Target, a Hyphomicrobiales monooxygenase (possibly one domain of it): MIAEMVMFQLPAGMSRDDVLAAAYDTVPGWQANGDLLRKHYLLDEDNRTYGFYLWRSREAAERAHGSEFRQRVRERFGCEPSISYYDALLVLDNLNGEVSEDLGGPVSAP

Starting nanobody: QVQLVESGGGLVQVGGSLRLSCVVSGSSSLPYLLGWYRQAPGKRREMVADIYSGGVTFYAGSVKGRFTISRDNAKKTSYLQMNNVKPEDTGVYYCRLVLRGSYWGQGTQVTVSS

Predicted starting complex, target first:
């Protein structure tokens, strides 16, 4: 399982609710991606937006966030996106009482 | 419940101007994202312009510098000012808003004649 953090700067005139509306606009496209396991949409105090993704593979992440994506961010927002990759070791979900090494497959009971 | 009504479509000469309007009704809150999309015959629906409640705008590269989106929050209305129109601007223009899902108008035809 691969974690990916994608960050870029949004215009200062976009409110939290504007950013949430923009996020909702992307949801159907991400729901259609079978290699995407989870996405968290994040916003900081300086209007930087973060997508934190859990992917089945790094190749899937790189297909989604390749040169065309980087060009769209440059054209729309005037900045380069920052993209970082991590080996996603474990997901602890206290809300659902789950511990998973791979969201695509269960952590087996002993 | 939420309804979008487009108006202002029609025939326009190459190089001419046209203004589209979209009135939003049935919502108790101002929509945060209003937009315009278009669809030419045999083509996919494409984004033309977006405007957020704070006035931030985005444009498709093919219309940048020629089209201007604006909004009147008091009237819950979006406007698309189309200047210097080209034959490739011909299509059905759809008003769109995003709340917790997408809402679309019925579309208004714009035909650019040579």
């Amino acid at each position: 399982m691969i974690a990916e953090m994608v960050m870029f700067q949004l215009p200062a005139g976009m409110s939290r609710d504007d950013v949430l509306a923009a996020a909702y606009d992307t949801v159907p496209g991400w729901q259609a991606n079978g290699d995407l396991l989870r996405k968290h949409y994040l916003l900081d105090e300086d209007n930087r937006t973060y997508g934190f993704y859990l992917w089945r593979s790094r190749e899937a992440a790189e297909r989604a966030h390749g040169s065309e994506f980087r060009q769209r961010v440059r054209e729309r927002f005037g900045c380069e996106p920052s993209i970082s990759y991590y080996d996603a070791l474990l997901v602890l979900d206290n809300l659902n009482g789950e511990v998973s090494e791979d969201l695509g497959g269960p952590v087996s009971a002993p | 419940q939420v309804q979008l009504v487009e108006s202002g479509g029609g025939l326009v000469q190459v190089g001419g101007s046209l203004r589209l309007s979209c009135v939003v009704s049935g919502s108790s809150s101002l929509p945060y994202l209003l937009g315009w999309y278009r669809q030419a015959p045999g083509k996919r629906r494409e984004m033309v312009a977006d405007i957020y409640s704070g006035g931030v705008t985005f444009y498709a590269g093919s219309v940048k510098g020629r089209f201007t989106i604006s909004r009147d929050n008091a009237k819950k209305t979006s406007y698309l000012q189309m200047n210097n129109v080209k034959p490739e601007d011909t299509g059905v223009y759809y008003c769109r808003l995003v709340l917790r899902g997408s809402y679309w108008g019925q579309g208004t035809q714009v035909t650019v004649s040579s």

The site combines a loop carrying P11, G13, M14 and S15, an acidic helical stretch from D17 to D25, and helical R76 and F77. The nanobody, numbered sequentially along its chain, meets it with CDR1 (Y32), CDR2 (D50 to F58) and CDR3 (R96, R100). Mutations always refer to the binder, and the residues they contact belong to the target. Every structure and binding outcome here is predicted, not measured.

We begin with P31A and G54S. P31 has no steady contact, and G54 hydrogen-bonds to D18 through the backbone. The predicted verdict is stabilizing, so this becomes the incumbent. A31 packs on D17, and S54 adds a second hydrogen bond to D18. Hydroxyls suit carboxylates, though either mutation could be responsible.

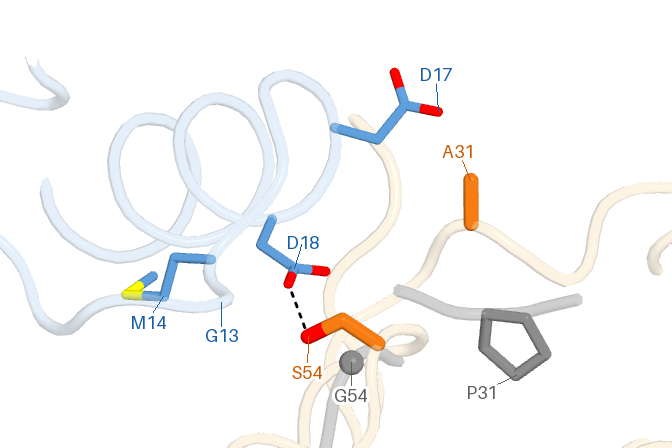
G54S and P31A near target G13, M14, D17 and D18, with old side chains gray, new ones orange and target residues blue. Here and below, any dashes link polar atoms that lie close in one sampled model; the text follows the consensus of the predictions, so the two can differ.

Next come Y52K and R100H. Y52 lies against M14, D18, A21 and A22, and R100 against Y24. Modelled binding shows a large loss against the incumbent, with no reliable placement. Lysine may be a poor substitute for a ring on this largely nonpolar patch.

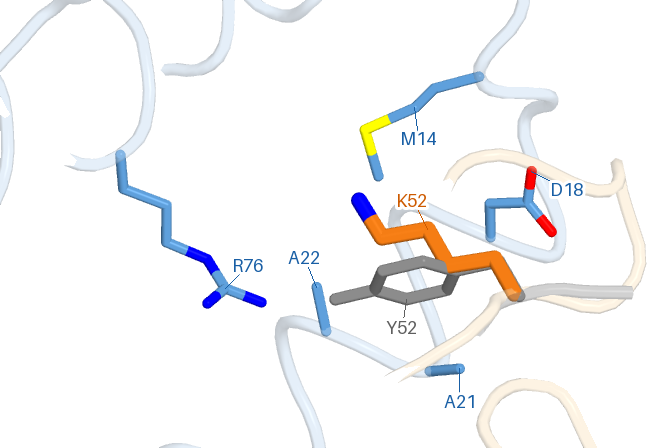
Y52K with target M14, D18, A21, A22 and R76.

Y52M and V56L change that same tyrosine and the valine resting on G13 and M14. The predicted effect is strongly unfavorable, and the docking is uncertain. Both replacements are hydrophobic, so shape probably matters too.

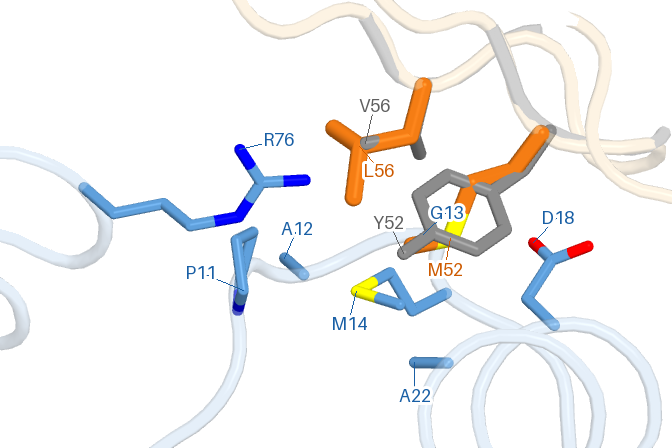
Y52M and V56L near target P11, G13, M14, D18 and A22.

Y52V comes with F58Y, at a ring that contacts P11, M14, R76 and F77. In silico this looks like a major downgrade, without a dependable complex. Valine may leave a gap, or the new hydroxyl may be badly placed.

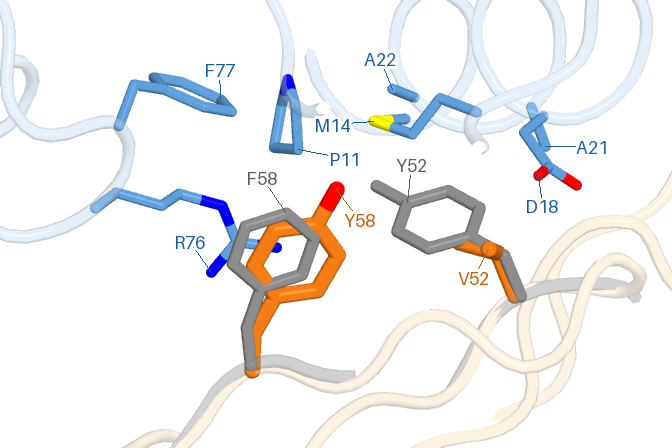
F58Y and Y52V near target P11, M14, D18, R76 and F77.

D50W, S53N and F58I alter the salt bridge to R76, a serine bonded twice to D18, and the ring against F77. The computed verdict is heavily destabilizing, with no credible pose. Tryptophan cannot replace the charge pair, which is one plausible cause.

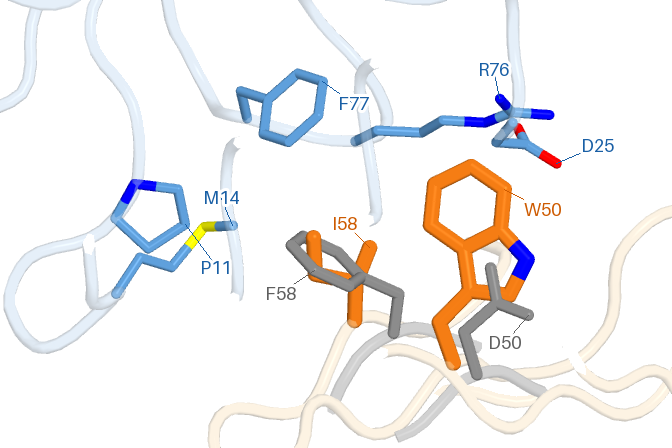
F58I and D50W with target P11, M14, D25, R76 and F77.

S54R, F58Y, R96H and R100H change the contacts with D18, the F77 patch, D25 and Y24, respectively. Predicted binding falls far below the incumbent's, and no orientation is convincing. Histidine, short and mostly neutral, is unlikely to preserve R96's salt bridge to D25, but four mutations obscure the cause.

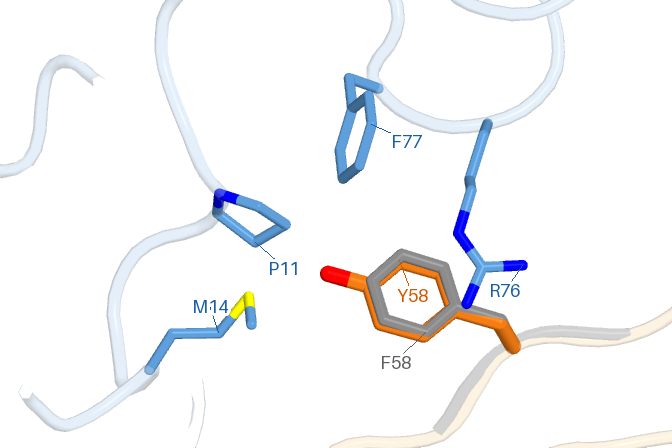
F58Y with target P11, M14, R76 and F77.

S53Y and S54K replace both serines that hydrogen-bond to D18. The modelled effect is very unfavorable, leaving the binding mode unresolved. Although lysine complements the charge, this turn may lack room for large side chains.

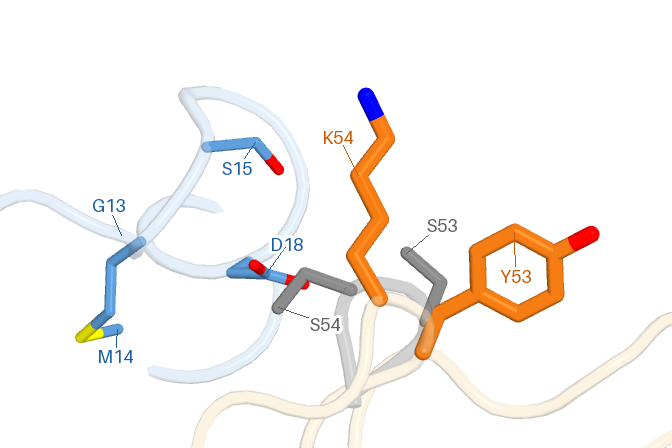
S54K and S53Y with target G13, M14, S15 and D18.

Y52I, F58Y and R96D change the two rings flanking M14 and the arginine paired with D25. In silico it is a steep downgrade, with no trustworthy placement. Aspartate facing D25 should be repulsive, on top of any lost packing.

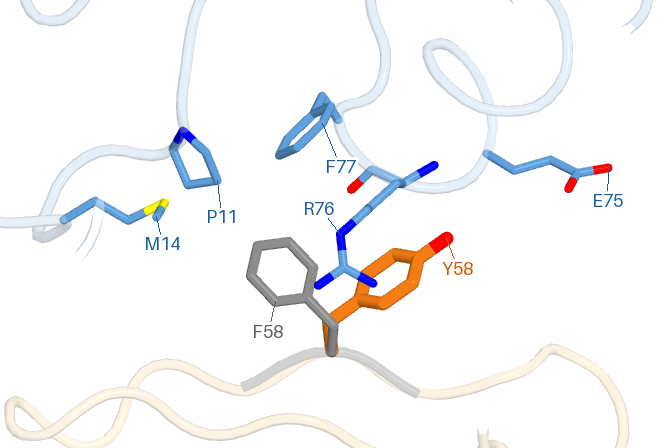
F58Y with target P11, M14, E75, R76 and F77.

A31P restores proline where alanine touches D17, while Y52F removes the hydroxyl from the ring on M14 and D18. The predicted verdict is strongly destabilizing, and the pose is indeterminate. Proline may constrain CDR1 unhelpfully, but the pair does not separate the two effects.

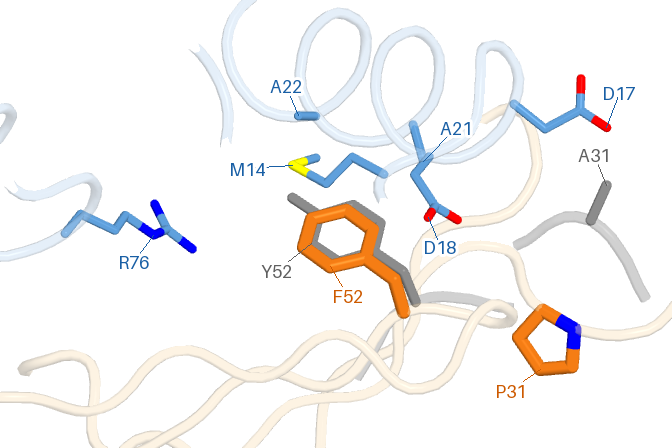
Y52F and A31P near target M14, D17, D18, A21 and A22.

S53T, R96N and V98S alter a D18 hydrogen bonder, the D25 salt bridge, and a valine against Y24 and D25. The computed result is a large loss, with no well-defined complex. CDR3 gives up both charge and nonpolar surface, which could explain it.

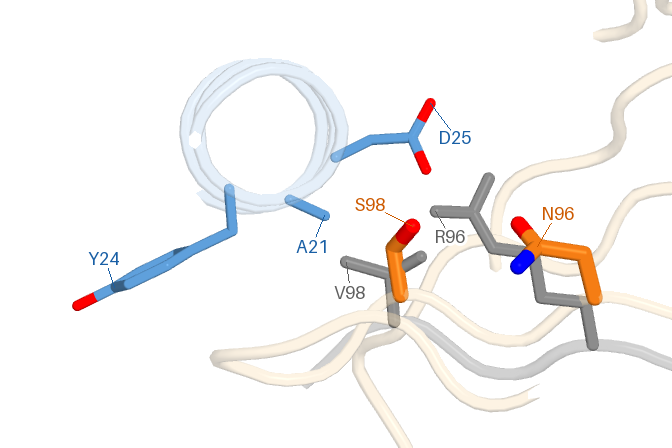
V98S and R96N with target A21, Y24 and D25.

Y52I and F58L make both rings around M14 aliphatic. The predicted effect is sharply unfavorable, and docking is again unreliable. Branched side chains may not reproduce the broad cover of the two rings.

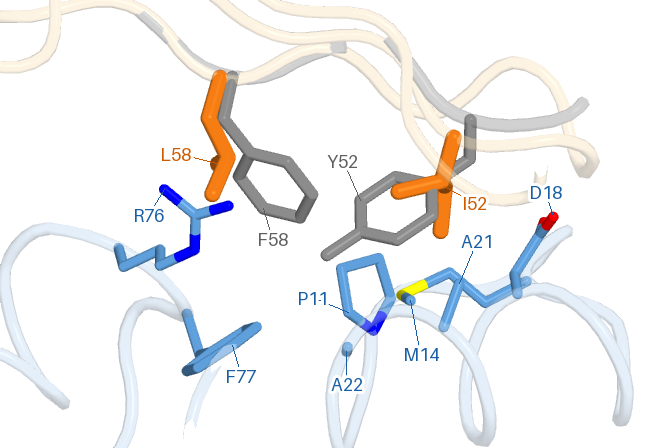
Y52I and F58L near target P11, M14, A22, R76 and F77.

L33I changes a leucine that only grazes A21 and D25, and S53G removes a hydroxyl bonded to D18. In silico this looks like an upgrade, and it becomes the incumbent. I33 packs on A21 and A22, G53 keeps the backbone bond to D18, and Y52 gains a hydrogen bond to R76, while V98 leaves Y24. A closer fit over the alanines may help, as may a more flexible turn.

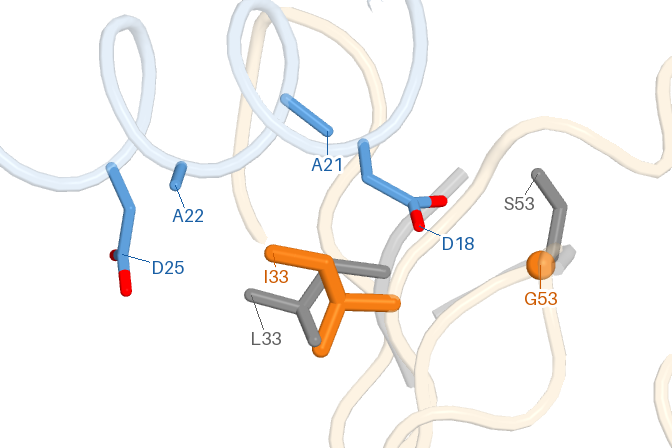
L33I and S53G with target D18, A21, A22 and D25.

G53S and S54G swap two neighbours that both bond to D18, with S54 also reaching the G13 backbone. The predicted verdict is destabilizing. S53 regains its second bond to D18, but G54 only brushes G13 and D18. The hydroxyl seems more useful at 54, where it can link loop and helix.

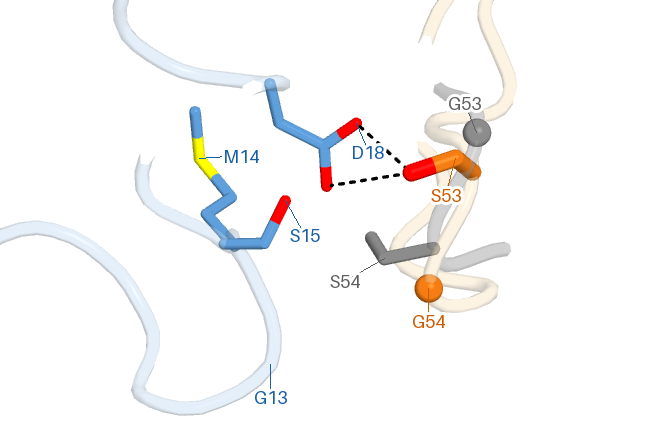
S54G and G53S with target G13, M14, S15 and D18.

Y52I and G53S replace the tyrosine touching M14, D18, A22 and R76, and the glycine bonded to D18. Modelled binding suffers a large loss, and no pose is secure. Since serine at 53 has docked well before, the missing ring is the likelier cause.

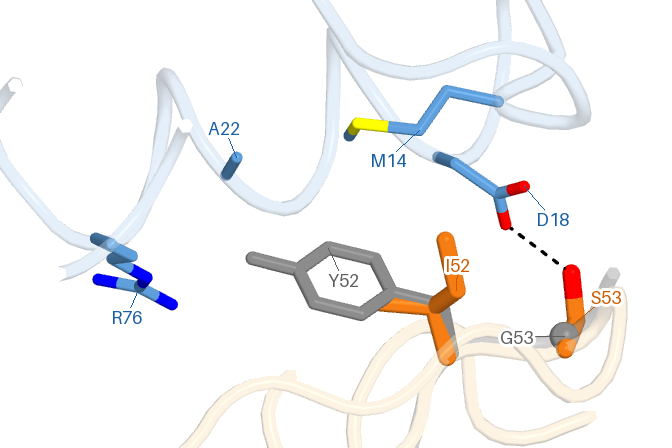
Y52I and G53S with target M14, D18, A22 and R76.

S28I and L99Q change residues without steady contacts, and F58M replaces the ring on P11, M14, R76 and F77. The predicted effect is favorable, giving a new incumbent. M58 keeps all those partners but M14, Q99 skims Y24, and I28 stays clear. A31 gains L20, while I33 loses A22 and S54 its bond to G13. These contacts do not readily explain the gain, but position 58 evidently need not be aromatic.

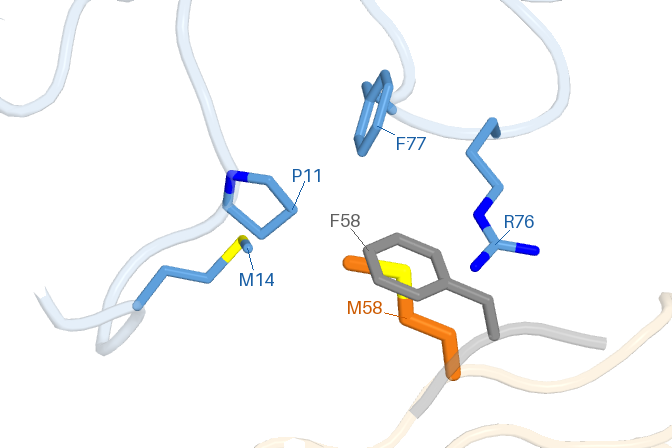
F58M with target P11, M14, R76 and F77.

L30R changes a leucine glancing off D17, and Y52K the ring now on M14 and D18. In silico it is a severe downgrade. R30 forms a salt bridge with D17, K52 keeps both partners and I33 regains A22, yet D50 loses its salt bridge to R76. A lysine this close may disturb that pair.

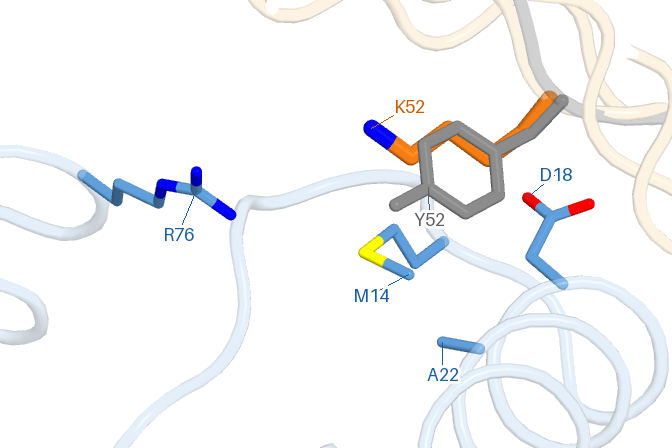
Y52K with target M14, D18, A22 and R76.

L30S, Y32F, Y52F and V56F change light contacts with D17 and A21, the ring on M14 and D18, and the valine on G13 and M14. The computed verdict is stabilizing, and all four are carried forward. S30 hydrogen-bonds to D17, F56 extends to P11, and V98 returns to Y24, while F32 and F52 keep their predecessors' contacts. The new bond and broader loop cover are plausible contributors. Y52F is tolerated here, which shifts suspicion for its earlier loss toward A31P.

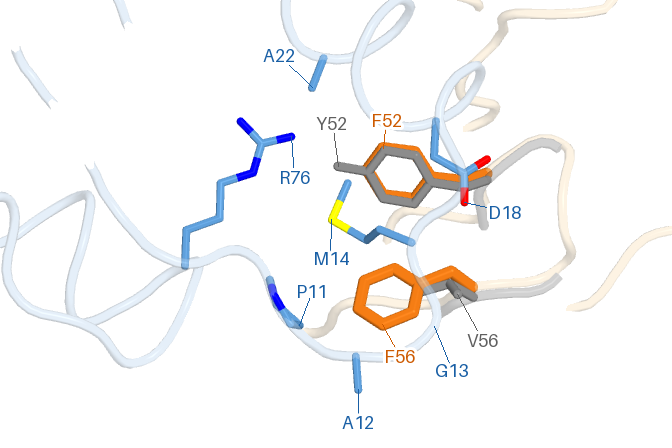
V56F and Y52F near target P11, G13, M14, D18 and A22.

F52N, Q99S and R100S replace the ring on M14 and D18 and two residues at Y24, one grazing it and one packed against it. Predicted binding drops far below the incumbent's, without a believable pose. Small polar side chains probably leave both patches uncovered.

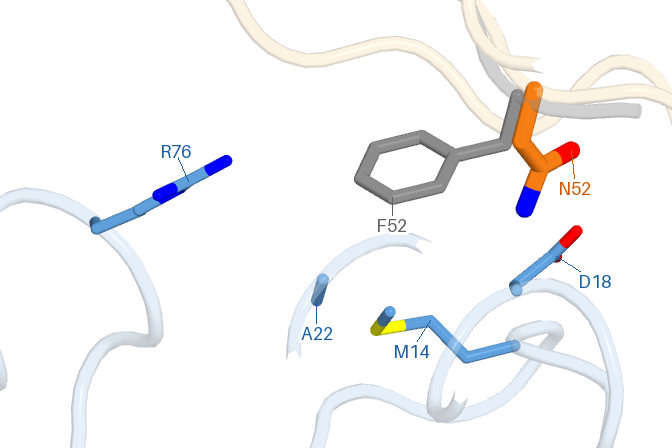
F52N with target M14, D18, A22 and R76.

The best design is therefore the one completed by L30S, Y32F, Y52F and V56F, which also carries S28I, P31A, L33I, S53G, G54S, F58M and L99Q. It is predicted to bind far better than the start, with a confidently modelled interface.

Final nanobody: QVQLVESGGGLVQVGGSLRLSCVVSGSISSAFILGWYRQAPGKRREMVADIFGSGFTMYAGSVKGRFTISRDNAKKTSYLQMNNVKPEDTGVYYCRLVQRGSYWGQGTQVTVSS

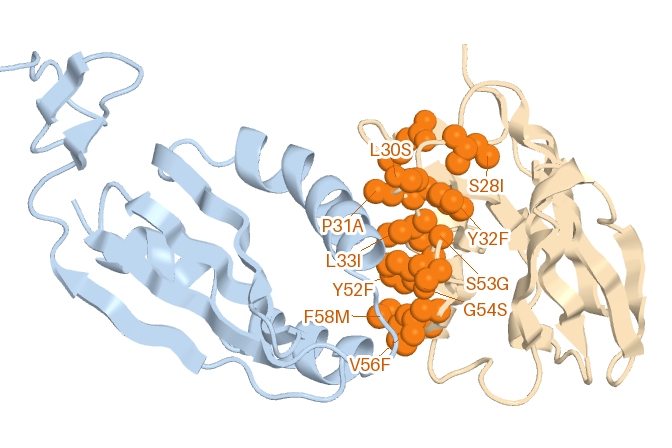
The final complex, with the target pale blue, the binder pale orange, and side chains that differ from the start as orange spheres.

Against this target, the predictions favor an aromatic ring at binder position 52, over target M14 and D18, flanked by F56 on the P11 to M14 loop and M58 on R76 and F77. Along the helix they favor serines at 30 and 54 to bond with D17 and D18, glycine at 53, and compact nonpolar residues at 31 and 33 for L20 and A21. They also favor keeping the salt bridges from D50 to target R76 and from R96 to target D25, with V98 and R100 against Y24.

The predictions argue against a nonaromatic residue at 52, bulk at 53 and 54, loss of either charge pair, and probably proline at 31. Every design changes several residues at once, so these preferences are inferences, best supported at position 52.